# Substitutions in a minibinder against a Nocardia TerD family protein

The surface covered by the binder on this TerD family protein from Nocardia was a largely hydrophobic patch of strand and helix, bordered by acidic, histidine and aromatic side chains. The binder, a helical protein of 66 residues, met it mainly through its third helix. All structures and outcomes here were computed, and none rests on a binding measurement.

Target sequence: MSVPLLDGDGAPLDCVEWALGWDSLESALGVEVDPGVAVANRFDVNLAALMFSGEQLVDVVFHEHLMSADGAVRHTGDNLTGEGVGANEHILVDLSRISDAVTSIFFTATSYTAMPFTEIPNSYCRVTDPTTLLDIARYTLTGSSDTAFVVGKLTRTPVEWVFAGIGVGAPATHVAEMVPYLAPYLP

Starting binder sequence: MDSGEYYEAFKAMSTEELEEEYEELQEILEEDKENGELSDKDEYFLTMQILTAVLILMDREKEAKQ

Backbone model:
């Protein structure tokens, strides 16, 4: 099901934000743990965007490549501890600046340490209008035995960008492994 | 090498040659997962190459079945 990216007045959004959050071990347990235990049990969940022209890969934005070549897609960097207020990783998409060649953008979440999402407390993904902070979509990841998700995609139409949730789980631990799971949703 | 150069180079390979290249790239990724020795730029290029190779191989398989 595709949803047009519109603000509260029905006008096309200029930007959308994709956010990934989870709790630290200390926050989930409600107690302090020794620093060595905290480091040994830290969660390393990575948010990535894959940019396509039809079926051809154009660019990937993830923790090792923080800004797309066209400057339109920007990652805030890896948050290894889950500390801080709100979501832990963000990708901001400037819909007005995306290169004309790009027709779709896929969003994935991966657990780099191969810890399944059933063991990552309160993990979620959100798609928001960053000017209002209103949710366009929200996905709870915590209930899954998978280590990765193809969470959703943005698709260019002649009029506007649209968002579609996908929600396919996968045994991957790195964005480089995600194509087999997202390819069925390419045009 | 940009994504266009990867794509053209991989498209020029036979399917067997590309499968061998993909397996070598995957071995490098698995080593990087264990030791983290690749620079950000090298990991980005590795990622782009792996994703591109798989897309070409999947496209070739789909065409062969039609």
């Amino acid at each position: 099901m595709s949803v047009p990216l519109l603000d509260g007045d029905g006008a096309p959004l200029d930007c959308v934000e994709w956010a990934l959050g989870w709790d630290s071990l200390e926050s989930a347990l409600g107690v302090e743990v020794d620093p060595g235990v905290a480091v040994a049990n830290r969660f390393d969940v990575n948010l990535a965007a894959l940019m396509f022209s039809g079926e051809q890969l154009v660019d990937v934005v993830f923790h090792e490549h923080l800004m797309s070549a066209d400057g339109a897609v920007r990652h805030t960097g890896d948050n290894l501890t889950g500390e801080g207020v709100g979501a832990n990783e963000h990708i901001l998409v400037d819909l007005s600046r995306i290169s004309d060649a790009v027709t779709s953008i896929f969003f994935t979440a991966t657990s780099y340490t191969a810890m399944p999402f059933t063991e990552i407390p309160n993990s979620y993904c959100r798609v928001t209008d960053p000017t209002t902070l209103l949710d366009i979509a929200r996905y709870t990841l915590t209930g899954s035995s998978d280590t990765a998700f193809v969470v959703g995609k943005l698709t260019r139409t002649p009029v506007e960008w649209v968002f579609a949730g996908i929600g396919v789980g996968a045994p991957a631990t790195h964005v480089a492994e995600m194509v087999p799971y997202l390819a069925p949703y390419l045009p | 090498m940009d994504s266009g150069e990867y794509y053209e180079a991989f498209k020029a390979m036979s399917t067997e040659e590309l499968e061998e290249e993909y397996e070598e790239l995957q071995e490098i990724l698995e080593e990087d997962k264990e030791n983290g020795e690749l620079s950000d730029k090298d990991e980005y290029f590795l990622t782009m190459q792996i994703l591109t190779a798989v897309l070409i191989l999947m496209d070739r398989e789909k065409e062969a079945k039609q």

Each design was built on, and compared with, the best one so far, called the incumbent.

## Design 1: p.Asp40Arg

As a result of p.Asp40Arg, predicted affinity increased, and this design became the incumbent. Binder Asp40, on helix 3, had sat close to the like charge of target Glu64. Arginine formed a salt bridge with that glutamate and also reached target Leu66, while binder Lys33 gained contact with target Tyr112. Turning repulsion into attraction probably accounted for the gain.

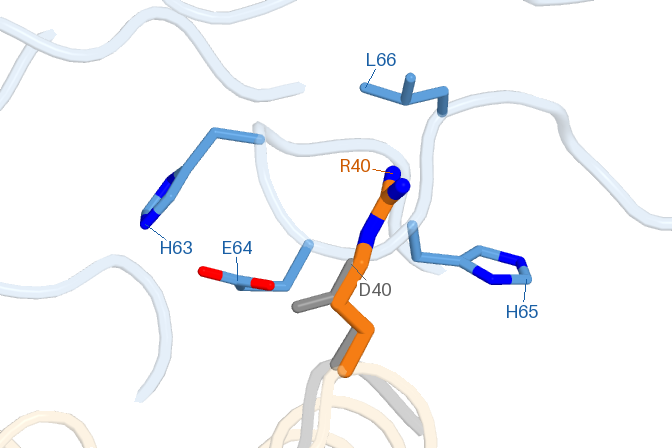
Binder p.Asp40Arg, with the old side chain gray and the new one orange, beside target His63, Glu64, His65 and Leu66 in blue. Each close-up shows one of several predicted models, with close polar atoms joined by dashes; some don't hold up in repeat predictions, and the text doesn't count them.

## Design 2: p.Leu29Thr and p.Tyr44Gln

The variant with p.Leu29Thr and p.Tyr44Gln was expected to bind far more weakly than the incumbent. Binder Leu29, on helix 2, had rested against target His174. Binder Tyr44, on helix 3, had hydrogen-bonded to target Asp59 and lain against target Phe62 and His65. The variant could not be placed reliably, so its contacts were unknown. Losing the aromatic ring was a plausible cause, but neither substitution was tested alone.

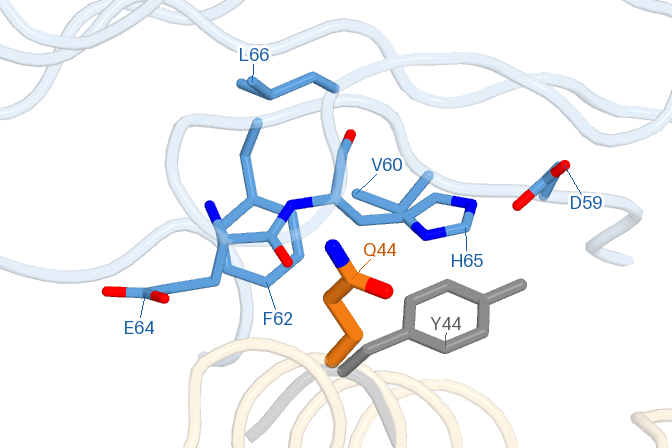
Binder p.Tyr44Gln, overlaid on the earlier design's pose, near target Asp59, Phe62 and His65.

## Design 3: p.Ile50Val and p.Leu55Ile

Applying p.Ile50Val and p.Leu55Ile yielded a far looser predicted binder. Both helix 3 positions kept their partners: target Ala176 for position 50, and target Phe52 and Val179 for position 55. The contacts therefore did not explain the loss. A shorter side chain at 50 or branching near the backbone at 55 may have spoiled the fit.

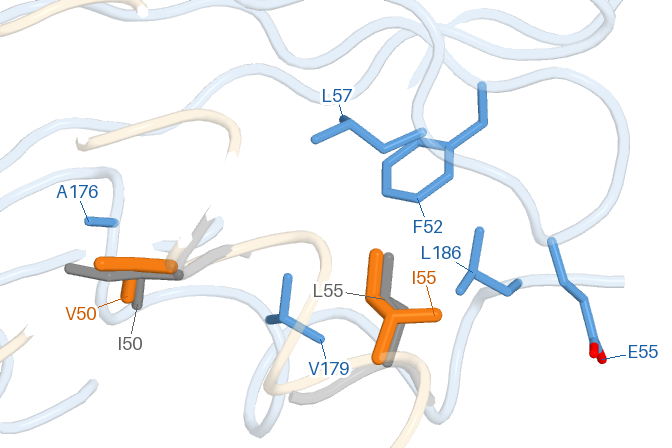
Binder p.Ile50Val and p.Leu55Ile with target Phe52, Ala176 and Val179.

## Design 4: p.Leu51Arg

With p.Leu51Arg, computed affinity fell sharply. Binder Leu51, midway along helix 3, had nestled among target Leu50, Leu57, Ala176 and Val179. No trustworthy bound arrangement emerged for the variant, probably because this hydrophobic cluster offered nothing to compensate for burying a charge.

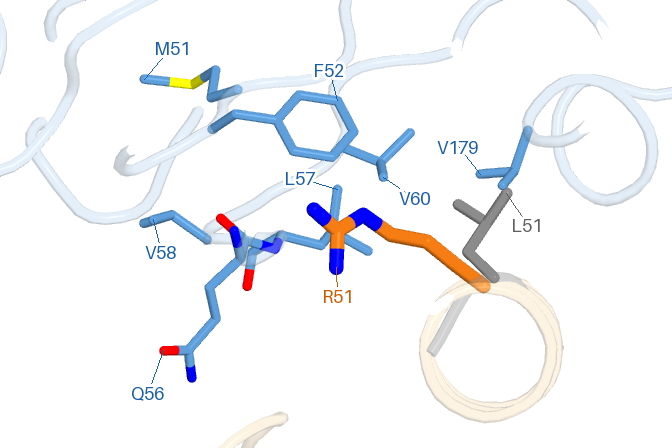
Binder p.Leu51Arg, overlaid on the earlier design's pose, near target Phe52, Leu57, Val60 and Val179.

## Design 5: p.Met58Ile

The p.Met58Ile variant was predicted to bind on par with the incumbent and was not kept. Binder Met58, late in helix 3, had lain against target Pro180 and Ala183, whereas isoleucine only grazed these and target Val179. Close packing here apparently contributed little.

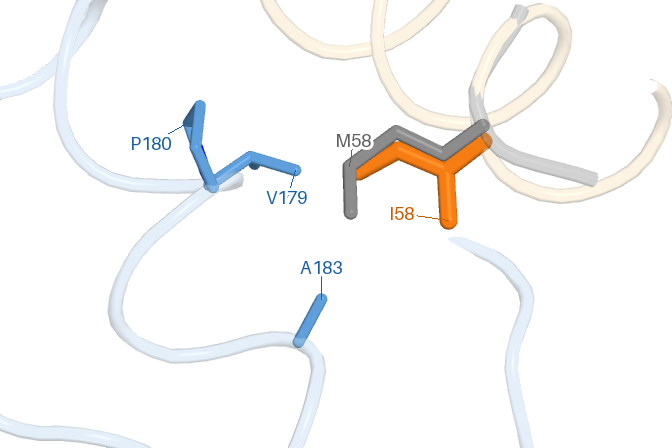
Binder p.Met58Ile with target Val179, Pro180 and Ala183.

## Design 6: p.Val54Ala

Introducing p.Val54Ala yielded a tighter modelled binder, which became the incumbent. On binder helix 3, valine had touched target Val179 and Pro180, and alanine retained only Val179. No new contact explained the gain. Alanine favors helices more than valine does, and its smaller size may also have eased crowding against the target.

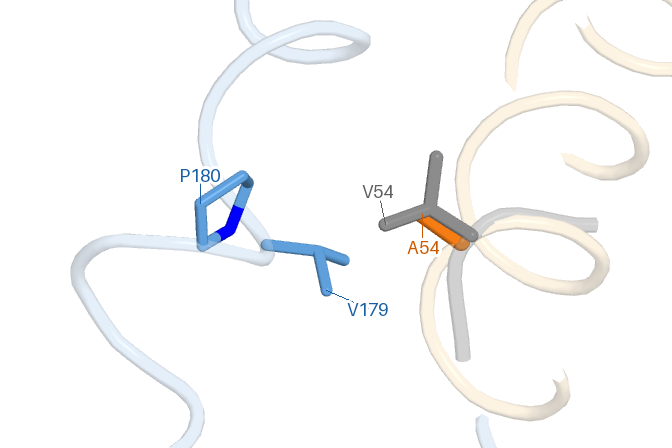
Binder p.Val54Ala with target Val179 and Pro180.

## Design 7: p.Leu29Arg

After p.Leu29Arg, predicted affinity held, and the incumbent stayed. Binder position 29 exchanged its contact with target His174 for packing against target Ala176 and Glu177, with a salt bridge to the latter. Meanwhile, binder Lys33 lost its own bridge to that glutamate, its hydrogen bond to target Thr173 and its contact with target His174. The arginine seemed to displace an existing interaction, leaving no net benefit.

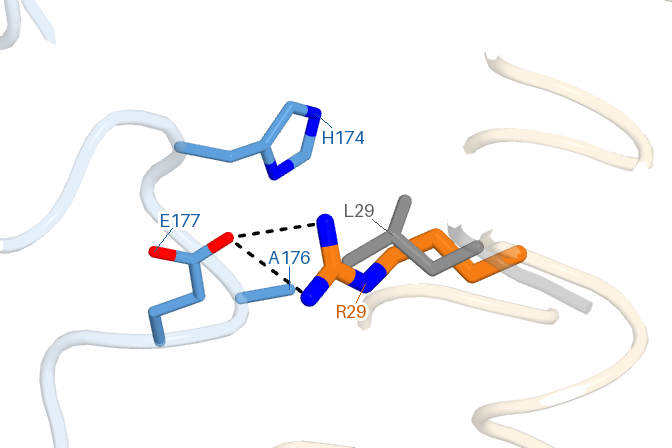
Binder p.Leu29Arg with target His174, Ala176 and Glu177.

## Design 8: p.Lys33Arg and p.Glu43Ala

The variant with p.Lys33Arg and p.Glu43Ala was expected to bind more strongly than the incumbent, and both substitutions were carried forward. Binder Arg33, on helix 2, preserved lysine's interactions with target Thr173, His174 and Glu177. It added packing against target Tyr112 and Thr173 and hydrogen bonds to their backbones.

On helix 3, binder Ala43 removed a negative charge near target Glu64 but gave up a hydrogen bond to target His174 and contact with target Phe62. Binder Thr47 also lost touch with target His174, and binder Asp32 came near the like charge of target Glu64. The richer arginine network, relief of repulsion at position 43, or both could have outweighed these costs.

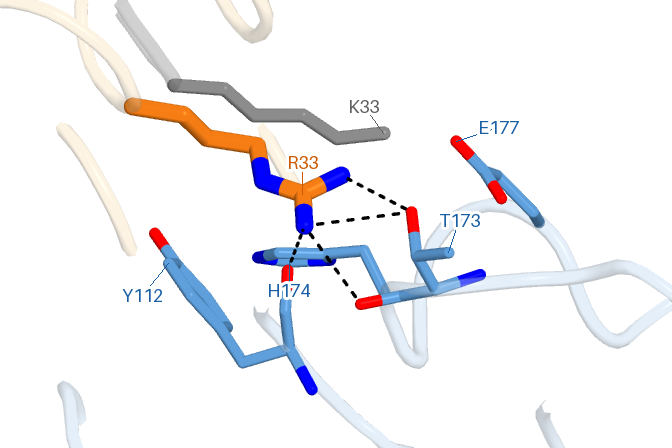
Binder p.Lys33Arg with target Tyr112, Thr173, His174 and Glu177.

## Design 9: p.Glu30Lys, p.Arg40Gln, p.Ala43Leu and p.Tyr44Glu

Together, p.Glu30Lys, p.Arg40Gln, p.Ala43Leu and p.Tyr44Glu yielded a far looser predicted binder. Binder Lys30, on helix 2, removed a like charge near target Glu177 but found no lasting partner. At target Glu64, binder Leu43 maintained packing, while binder Gln40 replaced the salt bridge with a hydrogen bond.

Binder Glu44 hydrogen-bonded to target His65 but lost target Phe62, and it put a negative charge beside target Asp59, tyrosine's former hydrogen-bond partner. The changes at binder positions 40 and 44 looked least suited to this acidic loop, though their effects were not separated.

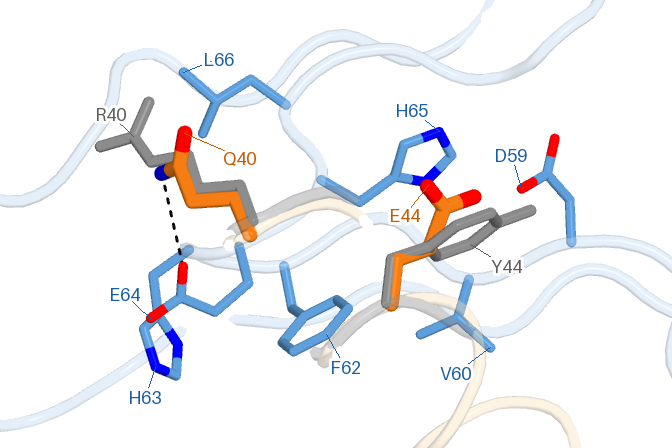
Binder p.Tyr44Glu and p.Arg40Gln with target Asp59, Phe62, Glu64 and His65.

## Design 10: p.Leu51Phe and p.Leu55Tyr

As a result of p.Leu51Phe and p.Leu55Tyr, modelled affinity dropped steeply. Binder Phe51 reached target Phe52, Met178 and Leu182 but left target Val60 and Ala176. Binder Tyr55 lost target Phe52 while gaining target Leu186 and a hydrogen bond to target Glu55. Further contacts appeared elsewhere, so the loss was not evident from contacts alone. The rigid rings may have fitted poorly in space that suited leucines.

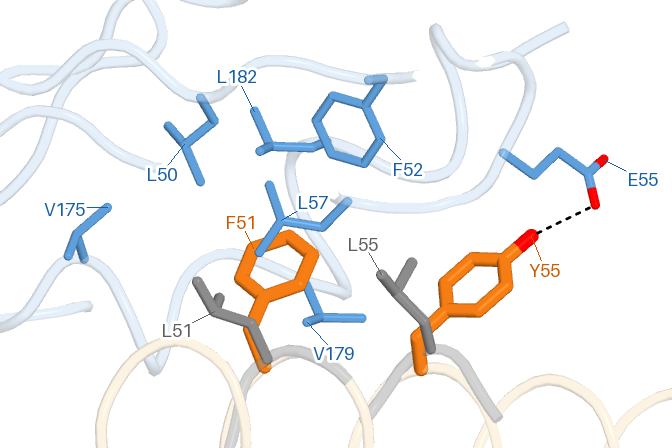
Binder p.Leu51Phe and p.Leu55Tyr with target Leu50, Phe52, Glu55, Val179 and Leu182.

## Design 11: p.Met58Arg

The p.Met58Arg variant was predicted to match the incumbent in binding and did not replace it. Arginine stayed against target Ala183 and traded packing with target Val179 and Pro180 for a salt bridge to target Glu55. As with isoleucine, the result suggested a tolerant position.

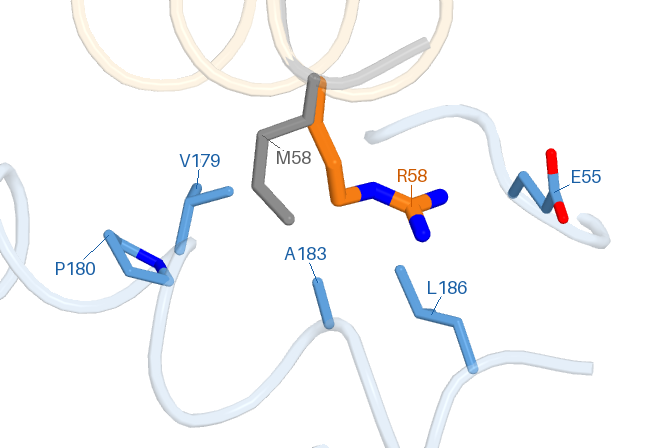
Binder p.Met58Arg with target Glu55, Val179, Pro180 and Ala183.

## Design 12: p.Leu51Met

Applying p.Leu51Met yielded a binder computed to be equivalent to the incumbent, so leucine stayed. Methionine preserved the contacts with target Leu50, Leu57, Val60, Ala176 and Val179 and added target Val175. A flexible hydrophobic chain could apparently adapt to this cluster without improving on leucine.

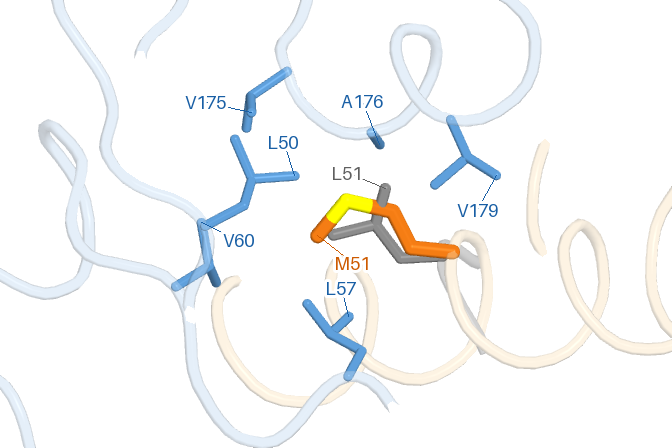
Binder p.Leu51Met among target Leu50, Leu57, Val60, Val175, Ala176 and Val179.

## Design 13: p.Ala43Tyr and p.Met48Tyr

With p.Ala43Tyr and p.Met48Tyr, predicted affinity remained about level, and neither was retained. Binder Tyr43 added packing against target Phe62 and His174, hydrogen-bonding to the latter. Binder Tyr48, also on helix 3, shifted from target Asp59 and Val60 to target Val58 and bonded to the backbone of target Leu57. Binder Arg33 and Arg40 each lost some packing, which may have offset these additions.

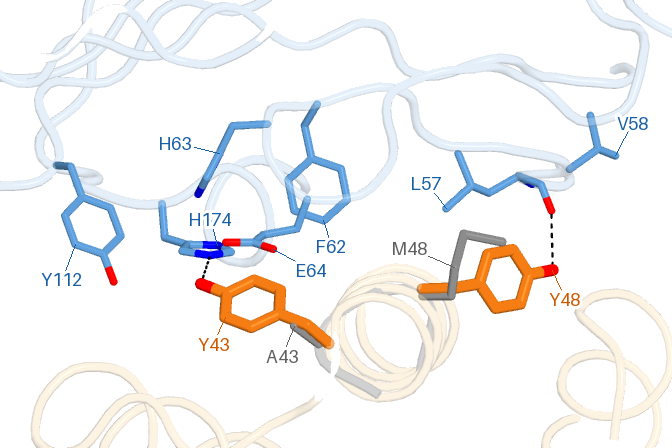
Binder p.Ala43Tyr and p.Met48Tyr with target Leu57, Val58, Phe62, Glu64 and His174.

## Design 14: p.Ser3Ala, p.Glu24Arg, p.Met48Leu and p.Met58Arg

The variant combining p.Ser3Ala, p.Glu24Arg, p.Met48Leu and p.Met58Arg was expected to bind more strongly and became the incumbent. On helix 1, binder Ala3 settled against target Leu57 and Val58, where serine had made no stable contact. Binder Leu48 kept target Asp59 and Val60 but released target Leu57, and binder Arg58 touched only target Ala183. Binder position 24, on helix 2, had no consistent target partner before or after.

Elsewhere, binder Tyr44 gained a hydrogen bond to target His65, and binder Leu51 lost target Val179. Since p.Met58Arg alone had been neutral, the gain probably involved the other substitutions, perhaps through a better fit along the target strand or a less negative binder.

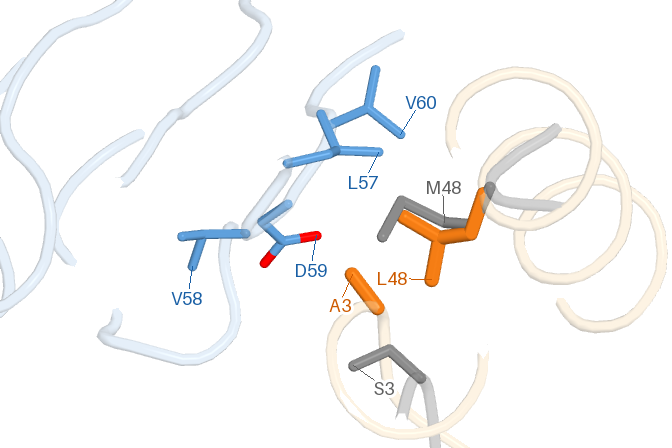
Binder p.Met48Leu and p.Ser3Ala with target Leu57, Val58, Asp59 and Val60.

## Design 15: p.Arg33Met, p.Arg40Gln, p.Tyr44Ile and p.Asp59Gly

Combining p.Arg33Met, p.Arg40Gln, p.Tyr44Ile and p.Asp59Gly yielded a much looser modelled binder. Binder Met33 preserved arginine's packing but lost its hydrogen bonds and the bridge to target Glu177. Binder Gln40 bonded to the backbone of target Glu64 without a salt bridge. Binder Ile44 lost tyrosine's hydrogen bonds and its contacts with target Val60 and Phe62.

Binder Gly59 removed a like charge near target Glu55, although glycine may have destabilized helix 3. The combined loss of polar interactions was a likely cause, and a new bridge from binder Arg58 to target Glu55 did not rescue the design.

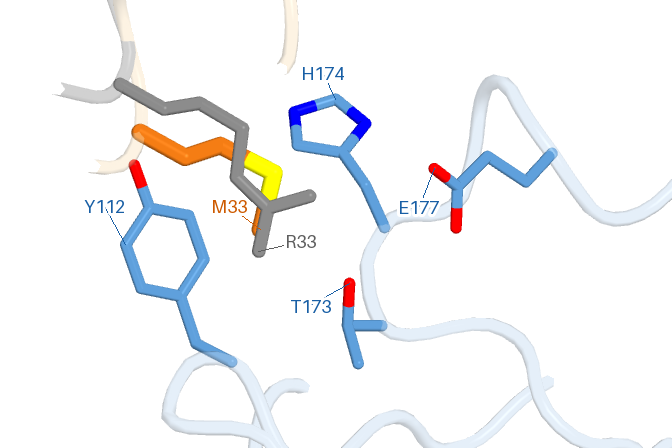
Binder p.Arg33Met with target Tyr112, Thr173, His174 and Glu177.

## Design 16: p.Leu55Trp

As a result of p.Leu55Trp, predicted affinity decreased, and the incumbent stayed. Tryptophan retained target Phe52 and Val179, reached target Ala183 and Leu186, and hydrogen-bonded to the backbone of target Glu55. These additions did not explain the decline. Taken with the designs carrying isoleucine or tyrosine here, the result suggested that leucine's shape mattered more than extra reach.

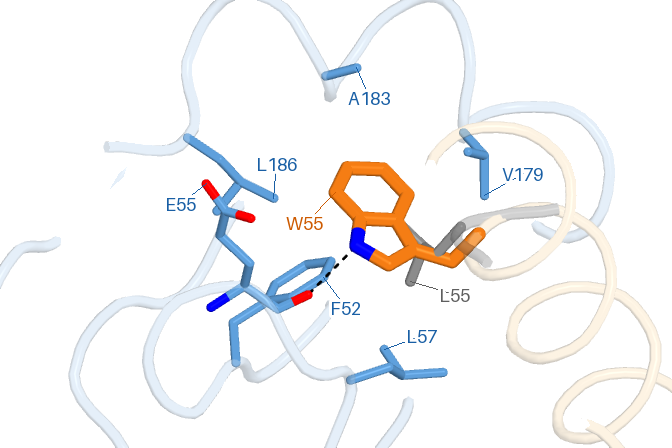
Binder p.Leu55Trp with target Phe52, Glu55, Val179, Ala183 and Leu186.

## The resulting binder

Design 14 was the best overall, with a confidently modelled interface and far better predicted binding than the start. It carried p.Ser3Ala, p.Glu24Arg, p.Lys33Arg, p.Asp40Arg, p.Glu43Ala, p.Met48Leu, p.Val54Ala and p.Met58Arg.

Final binder sequence: MDAGEYYEAFKAMSTEELEEEYERLQEILEEDRENGELSRKDAYFLTLQILTAALILRDREKEAKQ

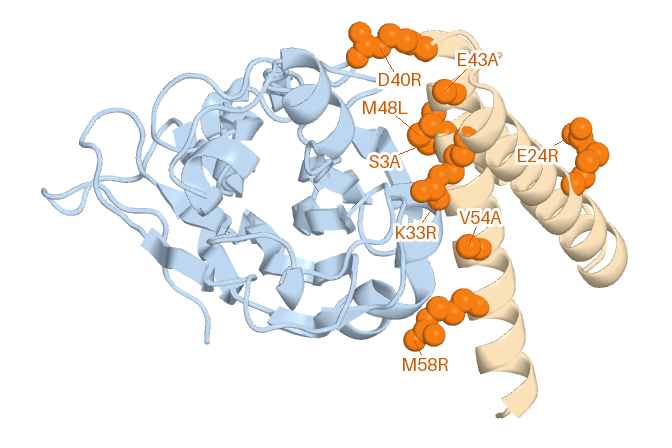
The whole final complex, with the target pale blue, the binder pale orange and side chains that differ from the start as orange spheres.

## What this target wanted from a binder

At the hydrophobic center, the predictions favored moderately sized nonpolar side chains. Binder position 51 suited leucine or methionine against target Leu50, Leu57, Val60 and Ala176. Position 55 suited leucine against target Phe52 and Val179, and position 54 did better with alanine than valine.

At the acidic rim, they favored binder Arg40 against target Glu64, binder Arg33 against target Glu177 and the nearby backbone, and binder Tyr44 among target Asp59, Phe62 and His65. Support for binder Arg33 and Tyr44 came only from combined substitutions, as did that for binder Ala3, Ala43, Leu48 and Ile50. Binder position 58 accepted methionine, isoleucine or arginine.

The predictions argued against a buried charge at binder position 51, bulky rings at 55 (alone or with one at 51), replacing binder Tyr44, and acidic side chains at 40 or 44. Extra contacts were an unreliable guide to predicted affinity, and a new salt bridge brought no gain when it displaced an existing one.